Scientist: The target is a bacterial core-binding (CB) domain-containing protein: MKRFESFLAPLMEEFLTYRESQGYVLKNYKAKLQRFDDYLVENGKDSGLLDSAFFLEMRTNLKMEPVSVNITLSAVRNFFQFLVRRGYYQSNPFEMFHQ

The starting nanobody is: QVQLQESGGGLVQAGGSLRLSCAASGSTSGIVIVGWYRQAPGKLRELVAAISRAGYTSYADSVKGRFTISRDNAKNTVYLQMNSLKAEDTAVYYCNAIVYRSGQFHSYWGQGTQVTVSS

Predicted complex (target, then binder):
Amino acid sequence: MKRFESFLAPLMEEFLTYRESQGYVLKNYKAKLQRFDDYLVENGKDSGLLDSAFFLEMRTNLKMEPVSVNITLSAVRNFFQFLVRRGYYQSNPFEMFHQ
Amino acid sequence: QVQLQESGGGLVQAGGSLRLSCAASGSTSGIVIVGWYRQAPGKLRELVAAISRAGYTSYADSVKGRFTISRDNAKNTVYLQMNSLKAEDTAVYYCNAIVYRSGQFHSYWGQGTQVTVSS
């Protein structure tokens, strides 16, 4: 099974540990985050502003069915909400931009 | 800004151990992740291990169980303990710090330290 490899990998691990402690099943959620992690690595993203514009571009560039894109973006939204709650990020980039 | 200095690399026999150190200086209070990457000749740079501010870790599958990342906050230093070294671990090892500031992640790199594992 592939591990997270992007610059956000340890924060993704922290998030999944949190979800497990709350009783959530991890398997499918980890798979959705893995697609985001793969996108960061494949596009050389190792820093910068991860804002609404970044995620709009990512939505366009993901090569998968629309329902799969939406499920992936939903998982990423929840991950960023967690980062905001833990003080790792200032505001959720999905709050001002919703389809 | 953040400056990173790696140390602890060198030549070691297969099966041996090394401990790499990454000392951070400068504006270090905003560091949220420190990671070790490696690059072997002719290969892309790959993540080896990383540790978050809260102490959560991530490892490449190829090093899991053999390498341990840890942190000494008092010294602003992150360590990579490398055990059971193999020839395939030969690479330049780079320290990386991710800093969150002004709505952005900023990435800082050290100069790297060579690890060579002989058979």
């Amino acid at each position: 099974m592939k591990r997270f490899e992007s610059f956000l990998a340890p924060l993704m691990e922290e998030f999944l540990t949190y979800r497990e402690s709350q009783g959530y099943v991890l398997k499918n959620y980890k798979a959705k985050l893995q697609r985001f992690d793969d996108y960061l690595v494949e596009n050389g993203k190792d820093s910068g502003l991860l804002d609404s514009a970044f995620f709009l571009e990512m939505r366009t560039n993901l090569k998968m069915e629309p329902v799969s894109v939406n499920i992936t973006l939903s998982a990423v939204r929840n991950f960023f909400q967690f980062l905001v709650r833990r003080g790792y990020y200032q505001s959720n980039p999905f709050e001002m931009f919703h389809q | 800004q953040v400056q990173l200095q790696e140390s602890g690399g060198g030549l070691v026999q297969a099966g041996g151990s090394l401990r790499l150190s990454c000392a951070a200086s400068g504006s270090t209070s905003g560091i949220v992740i420190v990671g070790w990457y490696r690059q072997a000749p002719g290969k892309l740079r790959e993540l080896v291990a990383a540790i978050s501010r809260a102490g959560y870790t991530s490892y490449a599958d190829s090093v899991k169980g053999r390498f341990t990342i840890s942190r000494d906050n008092a010294k602003n230093t992150v360590y990579l303990q490398m055990n059971s070294l193999k020839a395939e671990d030969t690479a330049v090892y780079y320290c990386n710090a991710i800093v969150y500031r002004s709505g952005q992640f900023h990435s800082y790199w050290g100069q790297g330290t060579q690890v060579t594992v002989s058979s």

Where do they meet?

Colleague: Numbering each chain sequentially, the binder's CDR1 and CDR2 cover target Pro10, Leu11, Glu14 and Tyr88. CDR3 lies along target loops, with its Phe105 nestled among target Phe7, Leu8, Leu50 and Tyr89. All structures and binding effects here are computed, not measured, and may be mistaken.

Scientist: Each round mutates the template, the best design so far. What do Gly103Phe and Ser107Asn do?

Colleague: Predicted affinity decreases sharply. Both CDR3 positions originally just graze the target, 103 near Leu49 and Gln90, 107 near Asp46. A phenyl ring may crowd the loop, but the variant has no reliable placement to confirm that.

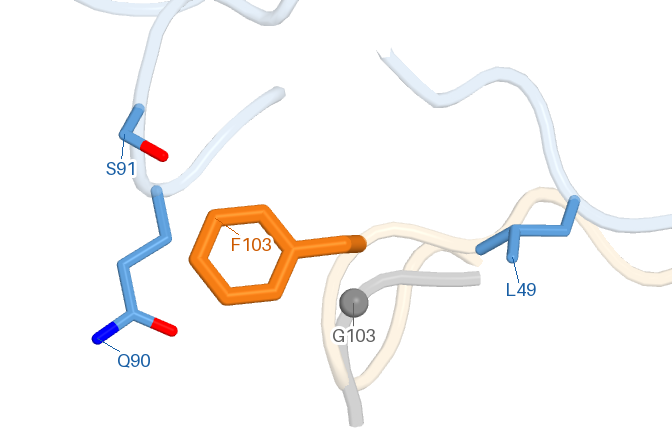
Gly103Phe near target Leu49, Gln90 and Ser91, with the old residue gray, the new orange and the target blue. Each close-up shows one of several predicted models, with close polar atoms joined by dashes; the discussion ignores those that don't recur across predictions.

Scientist: What about Ile33Tyr with Tyr56Asn?

Colleague: That scores far below the template. Binder Ile33 in CDR1 rests against target Pro10 and Leu11, and Tyr56 in CDR2 against target Glu14 and Thr17. The new arrangement is uncertain; enlarging one side chain and shrinking the other could spoil either fit.

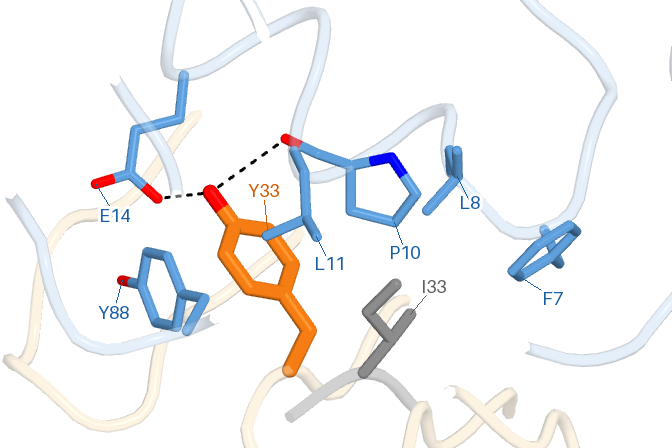
Ile33Tyr beside target Pro10, Leu11 and Tyr88.

Scientist: And Tyr59Trp with Ile98Phe?

Colleague: The pair is computed to be unfavorable. In the template, CDR2's Tyr59 skims target Arg3, while CDR3's Ile98 leans on target Phe7. Extra bulk may fit poorly, though no dependable complex emerges to explain the loss.

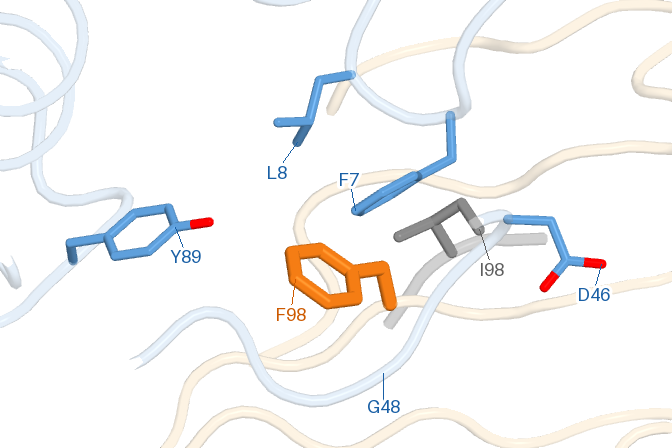
Ile98Phe near target Phe7 and Asp46.

Scientist: How does Ser58Arg fare alone?

Colleague: It is predicted to be highly damaging. The small CDR2 serine sits against target Ala9 and Pro10. The variant cannot be placed reliably, but arginine plausibly needs more room than this helix surface leaves.

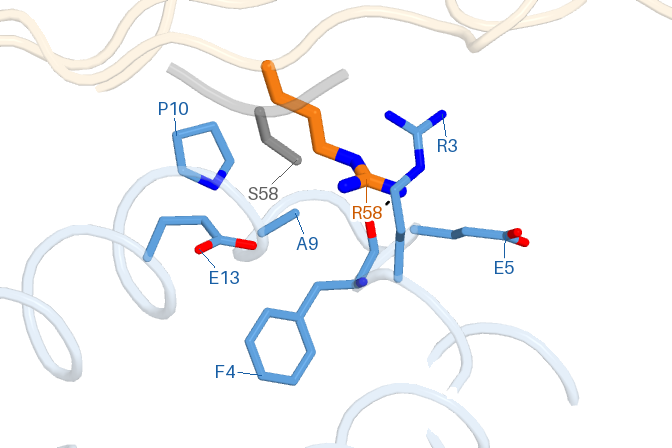
Ser58Arg with target Arg3, Ala9 and Pro10.

Scientist: What happens with Ala54Asn and Ser102Gly?

Colleague: Predicted affinity increases, and both enter the template. In CDR2, Ala54 hardly reaches target Glu14 and Tyr88, whereas asparagine's amide hydrogen-bonds to both. CDR3 position 102 has no persistent contact before or after. The new bonds are the likelier cause, though neither mutation is tested alone.

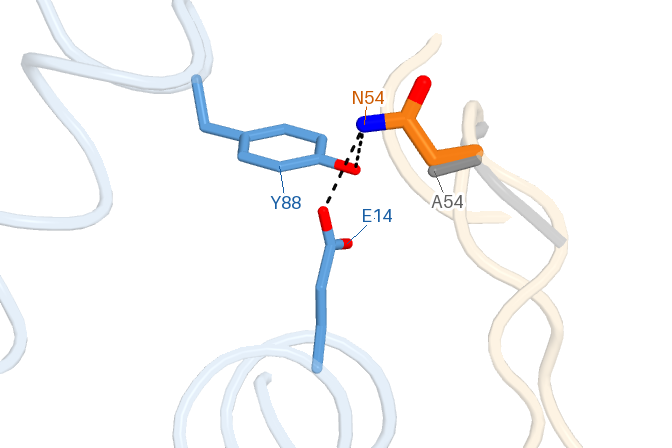
Ala54Asn beside target Glu14 and Tyr88.

Scientist: And Tyr56Phe with Gln104Glu?

Colleague: The modelled interaction gets weaker. Binder Phe56 still covers target Glu14 and Thr17, while CDR3 position 104 keeps target Leu49 but loses Gly48. That loss, the added charge or the missing hydroxyl could be responsible.

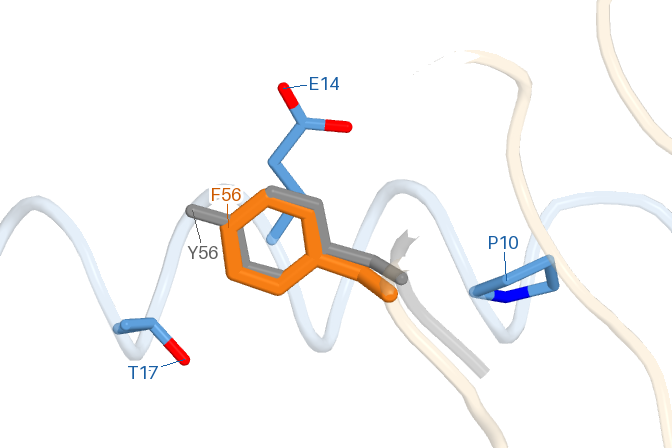
Tyr56Phe with target Pro10, Glu14 and Thr17.

Scientist: What do Val34Met and Gly103Asn do?

Colleague: They are predicted to be tolerated, scoring about level with the template, which stays. CDR1 position 34 makes no lasting contact either way, and Asn103, like the glycine, only brushes target Leu49, Tyr89 and Gln90.

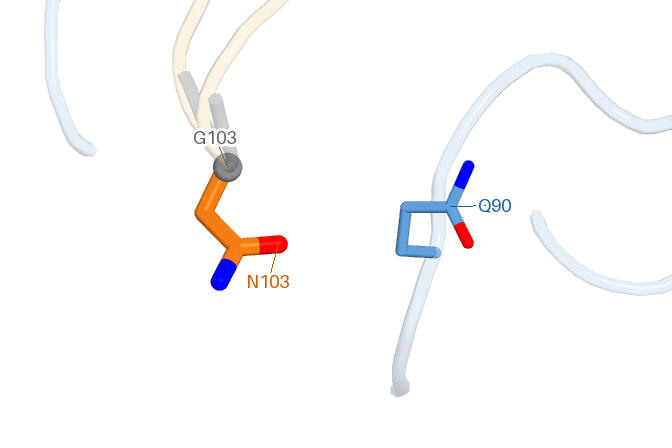
Gly103Asn near target Gln90.

Scientist: How about Ser52His with Ser107Gln?

Colleague: Predicted affinity decreases greatly. CDR2's Ser52 hydrogen-bonds to target Glu14, while binder Ser107 lies at the fringe, by target Asp46 and Ser47. Histidine may be too bulky to replace that hydroxyl, but the variant's contacts are unresolved.

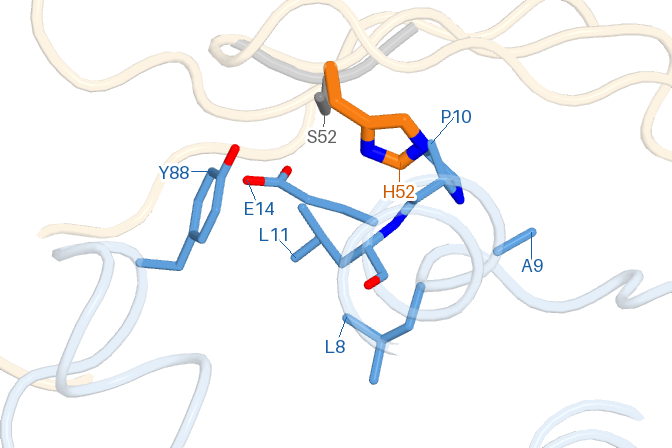
Ser52His laid onto the template's pose, near target Pro10, Leu11 and Glu14.

Scientist: And Tyr56Val together with Ser58Arg?

Colleague: This scores far below the template, with no trustworthy placement. Both original residues lie along the target helix spanning Ala9 to Thr17. Ser58Arg is already strongly unfavorable alone, so valine's share is unclear.

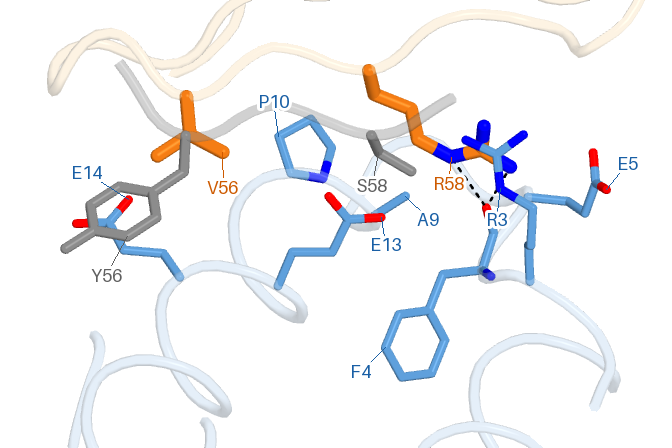
Ser58Arg and Tyr56Val beside target Ala9, Pro10 and Glu14.

Scientist: What if Tyr56Val comes with Arg53Leu?

Colleague: The modelled interaction gets much weaker. In the template, CDR2's Arg53 lies against target Tyr88 and hydrogen-bonds to the target's Gly87 backbone. Leucine's side chain cannot make that bond, and valine offers the helix less surface. Both explanations are tentative, since the new geometry is uncertain.

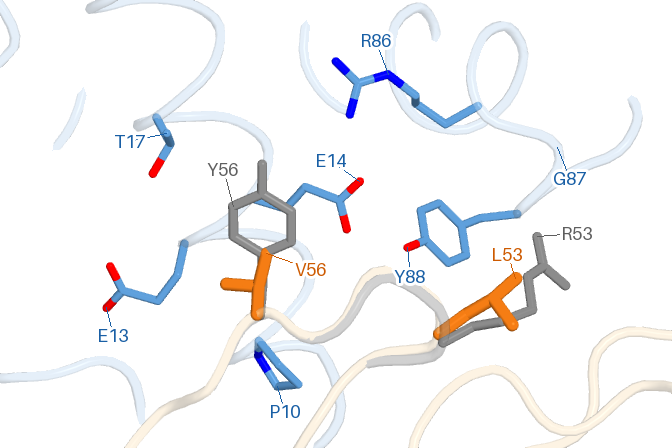
Tyr56Val and Arg53Leu laid onto the template's pose, near target Glu14, Thr17, Gly87 and Tyr88.

Scientist: What about Tyr100Ser with Gly103Asn?

Colleague: The pair is predicted to be advantageous and joins the template. CDR3's Tyr100 lies across target residues 88 to 90, bonding to the Gln90 backbone; serine instead hydrogen-bonds to the target's Tyr88 backbone. Position 103 goes from glancing contact to hydrogen bonds with target Tyr89 and Ser91. Since Asn103 makes no such bonds with Tyr100 present, removing the ring may let the loop settle closer.

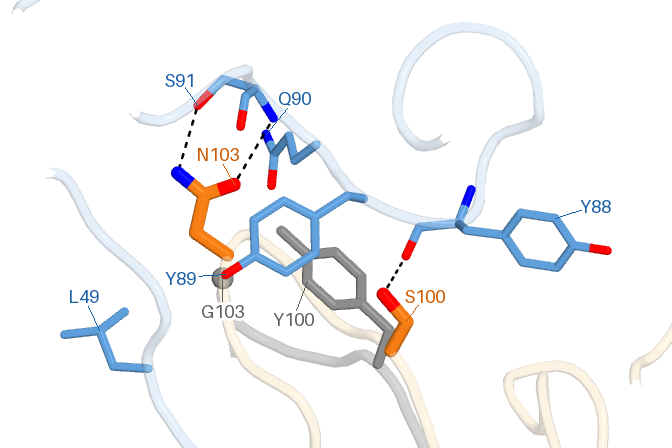
Gly103Asn and Tyr100Ser with target Tyr88, Tyr89, Gln90 and Ser91.

Scientist: How does Arg53Val do alone?

Colleague: It scores below the template. Valine still touches target Tyr88, so the contacts do not explain the drop. Arginine's reach or charge may matter.

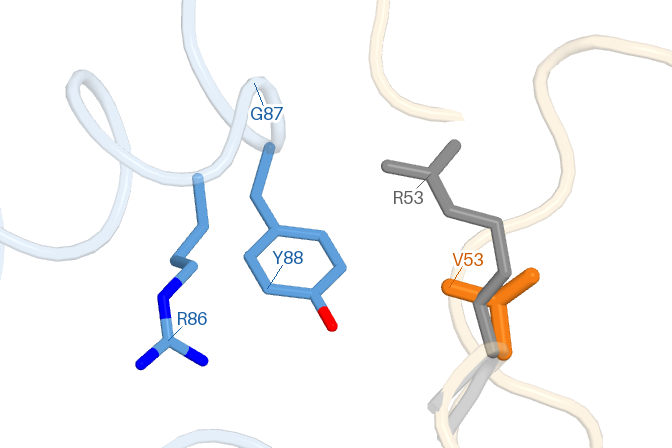
Arg53Val near target Arg86, Gly87 and Tyr88.

Scientist: And Asn54Gln with Ser100Arg?

Colleague: They are computed to be strongly unfavorable. Binder Gln54 touches target Glu14 but loses the hydrogen bonds to it and Tyr88. Binder Arg100 rests on target Tyr88 and Tyr89 without serine's bond. A new bond from binder Asn103 to the target's Gln90 backbone does not compensate, suggesting that the shorter side chains position their polar groups better.

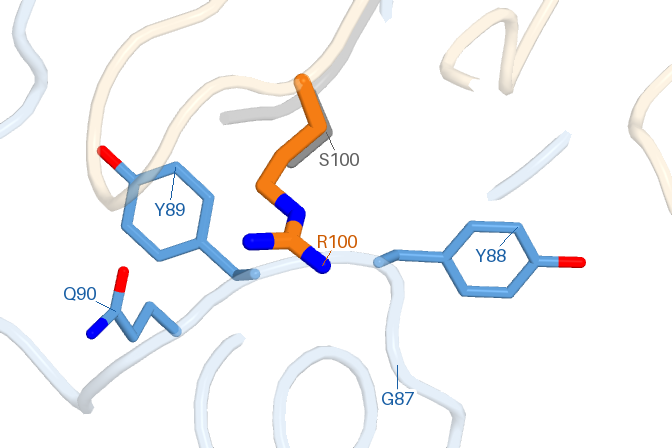
Ser100Arg beside target Tyr88, Tyr89 and Gln90.

Scientist: What follows from Tyr56Leu and Gly102His?

Colleague: Predicted affinity decreases steeply. Binder Leu56 keeps target Glu14 but loses Thr17, while His102, like the glycine, bonds through its backbone to target Gln90. Elsewhere, binder Ser52 and Ser100 gain hydrogen bonds, but binder Leu47 leaves target Glu5, Arg53 leaves target Tyr88, and Asn54 loses its bond to target Glu14. The interface appears to shift.

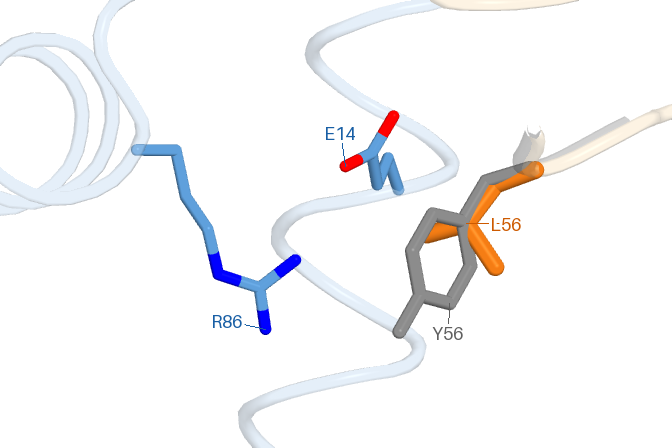
Tyr56Leu near target Glu14 and Arg86, with the old binder laid onto the new pose.

Scientist: What does Ile98Lys do?

Colleague: The modelled interaction gets stronger, and this becomes the template. Lysine keeps isoleucine's contact with target Phe7 and adds a salt bridge to target Asp46, plus a hydrogen bond to its backbone. A hydrocarbon stem with a charged tip seems suited to an aromatic ring beside an acid. Framework Tyr37 also bonds to target Asp46, binder Ile33 trades target Pro10 for Phe7, and some framework packing against target Arg3 and Glu5 is lost.

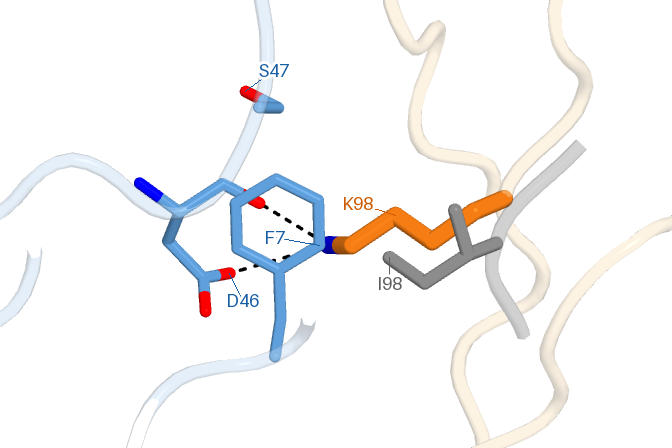
Ile98Lys with target Phe7, Asp46 and Ser47.

Scientist: And Ser100Val with Ser107Tyr?

Colleague: That is predicted to be very damaging. Valine touches target Tyr88 and Tyr89 but lacks serine's bond to the Tyr88 backbone, while tyrosine makes fuller contact with target Ser47. Added packing may not repay the lost bond, though either mutation could be responsible.

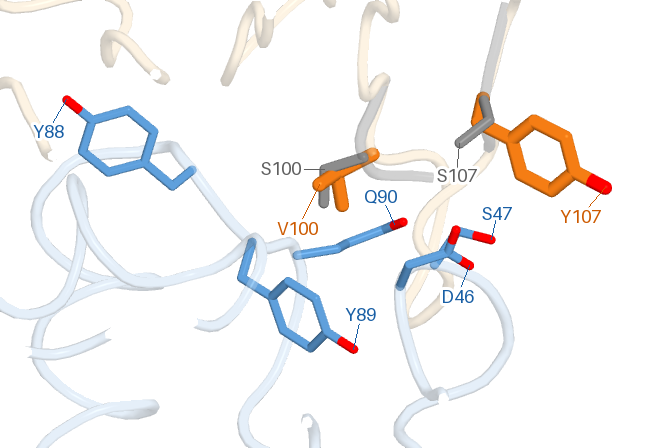
Ser100Val and Ser107Tyr near target Asp46, Ser47, Tyr88 and Tyr89.

Scientist: Which design is best overall?

Colleague: The one carrying Ala54Asn, Ile98Lys, Tyr100Ser, Ser102Gly and Gly103Asn. It scores far above the start, with a confidently predicted interface: QVQLQESGGGLVQAGGSLRLSCAASGSTSGIVIVGWYRQAPGKLRELVAAISRNGYTSYADSVKGRFTISRDNAKNTVYLQMNSLKAEDTAVYYCNAKVSRGNQFHSYWGQGTQVTVSS

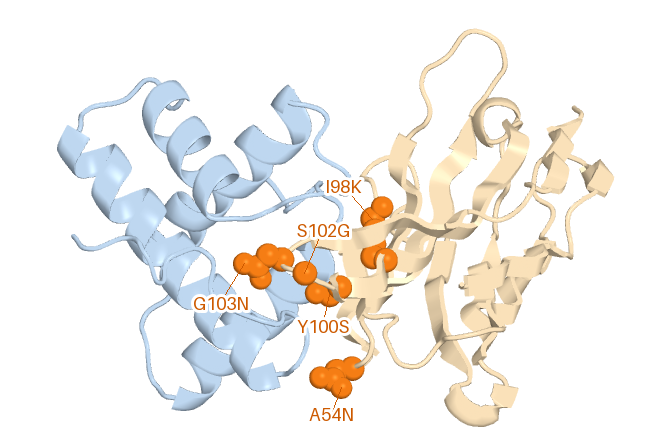
The final complex, with the target pale blue, the binder pale orange and the mutated side chains as orange spheres.

Scientist: So what does this target want from a binder?

Colleague: The predictions favor a hydrophobic center ringed by well-placed polar groups. Binder Ile33 and Phe105 cover the patch around target Phe7, although Phe105 is never varied. In CDR2, they favor Arg53 against target Tyr88, a short amide at 54 bridging target Glu14 and Tyr88, and tyrosine at 56 along the helix. In CDR3, they favor lysine at 98 for target Asp46, and serine at 100 paired with asparagine at 103 for the target's 88 to 91 loop.

They disfavor arginine at binder position 58 and valine at 53. Replacing Tyr56, lengthening Asn54, or enlarging the serines at 52, 100 and 107 also looks risky, though that evidence comes only from paired mutations.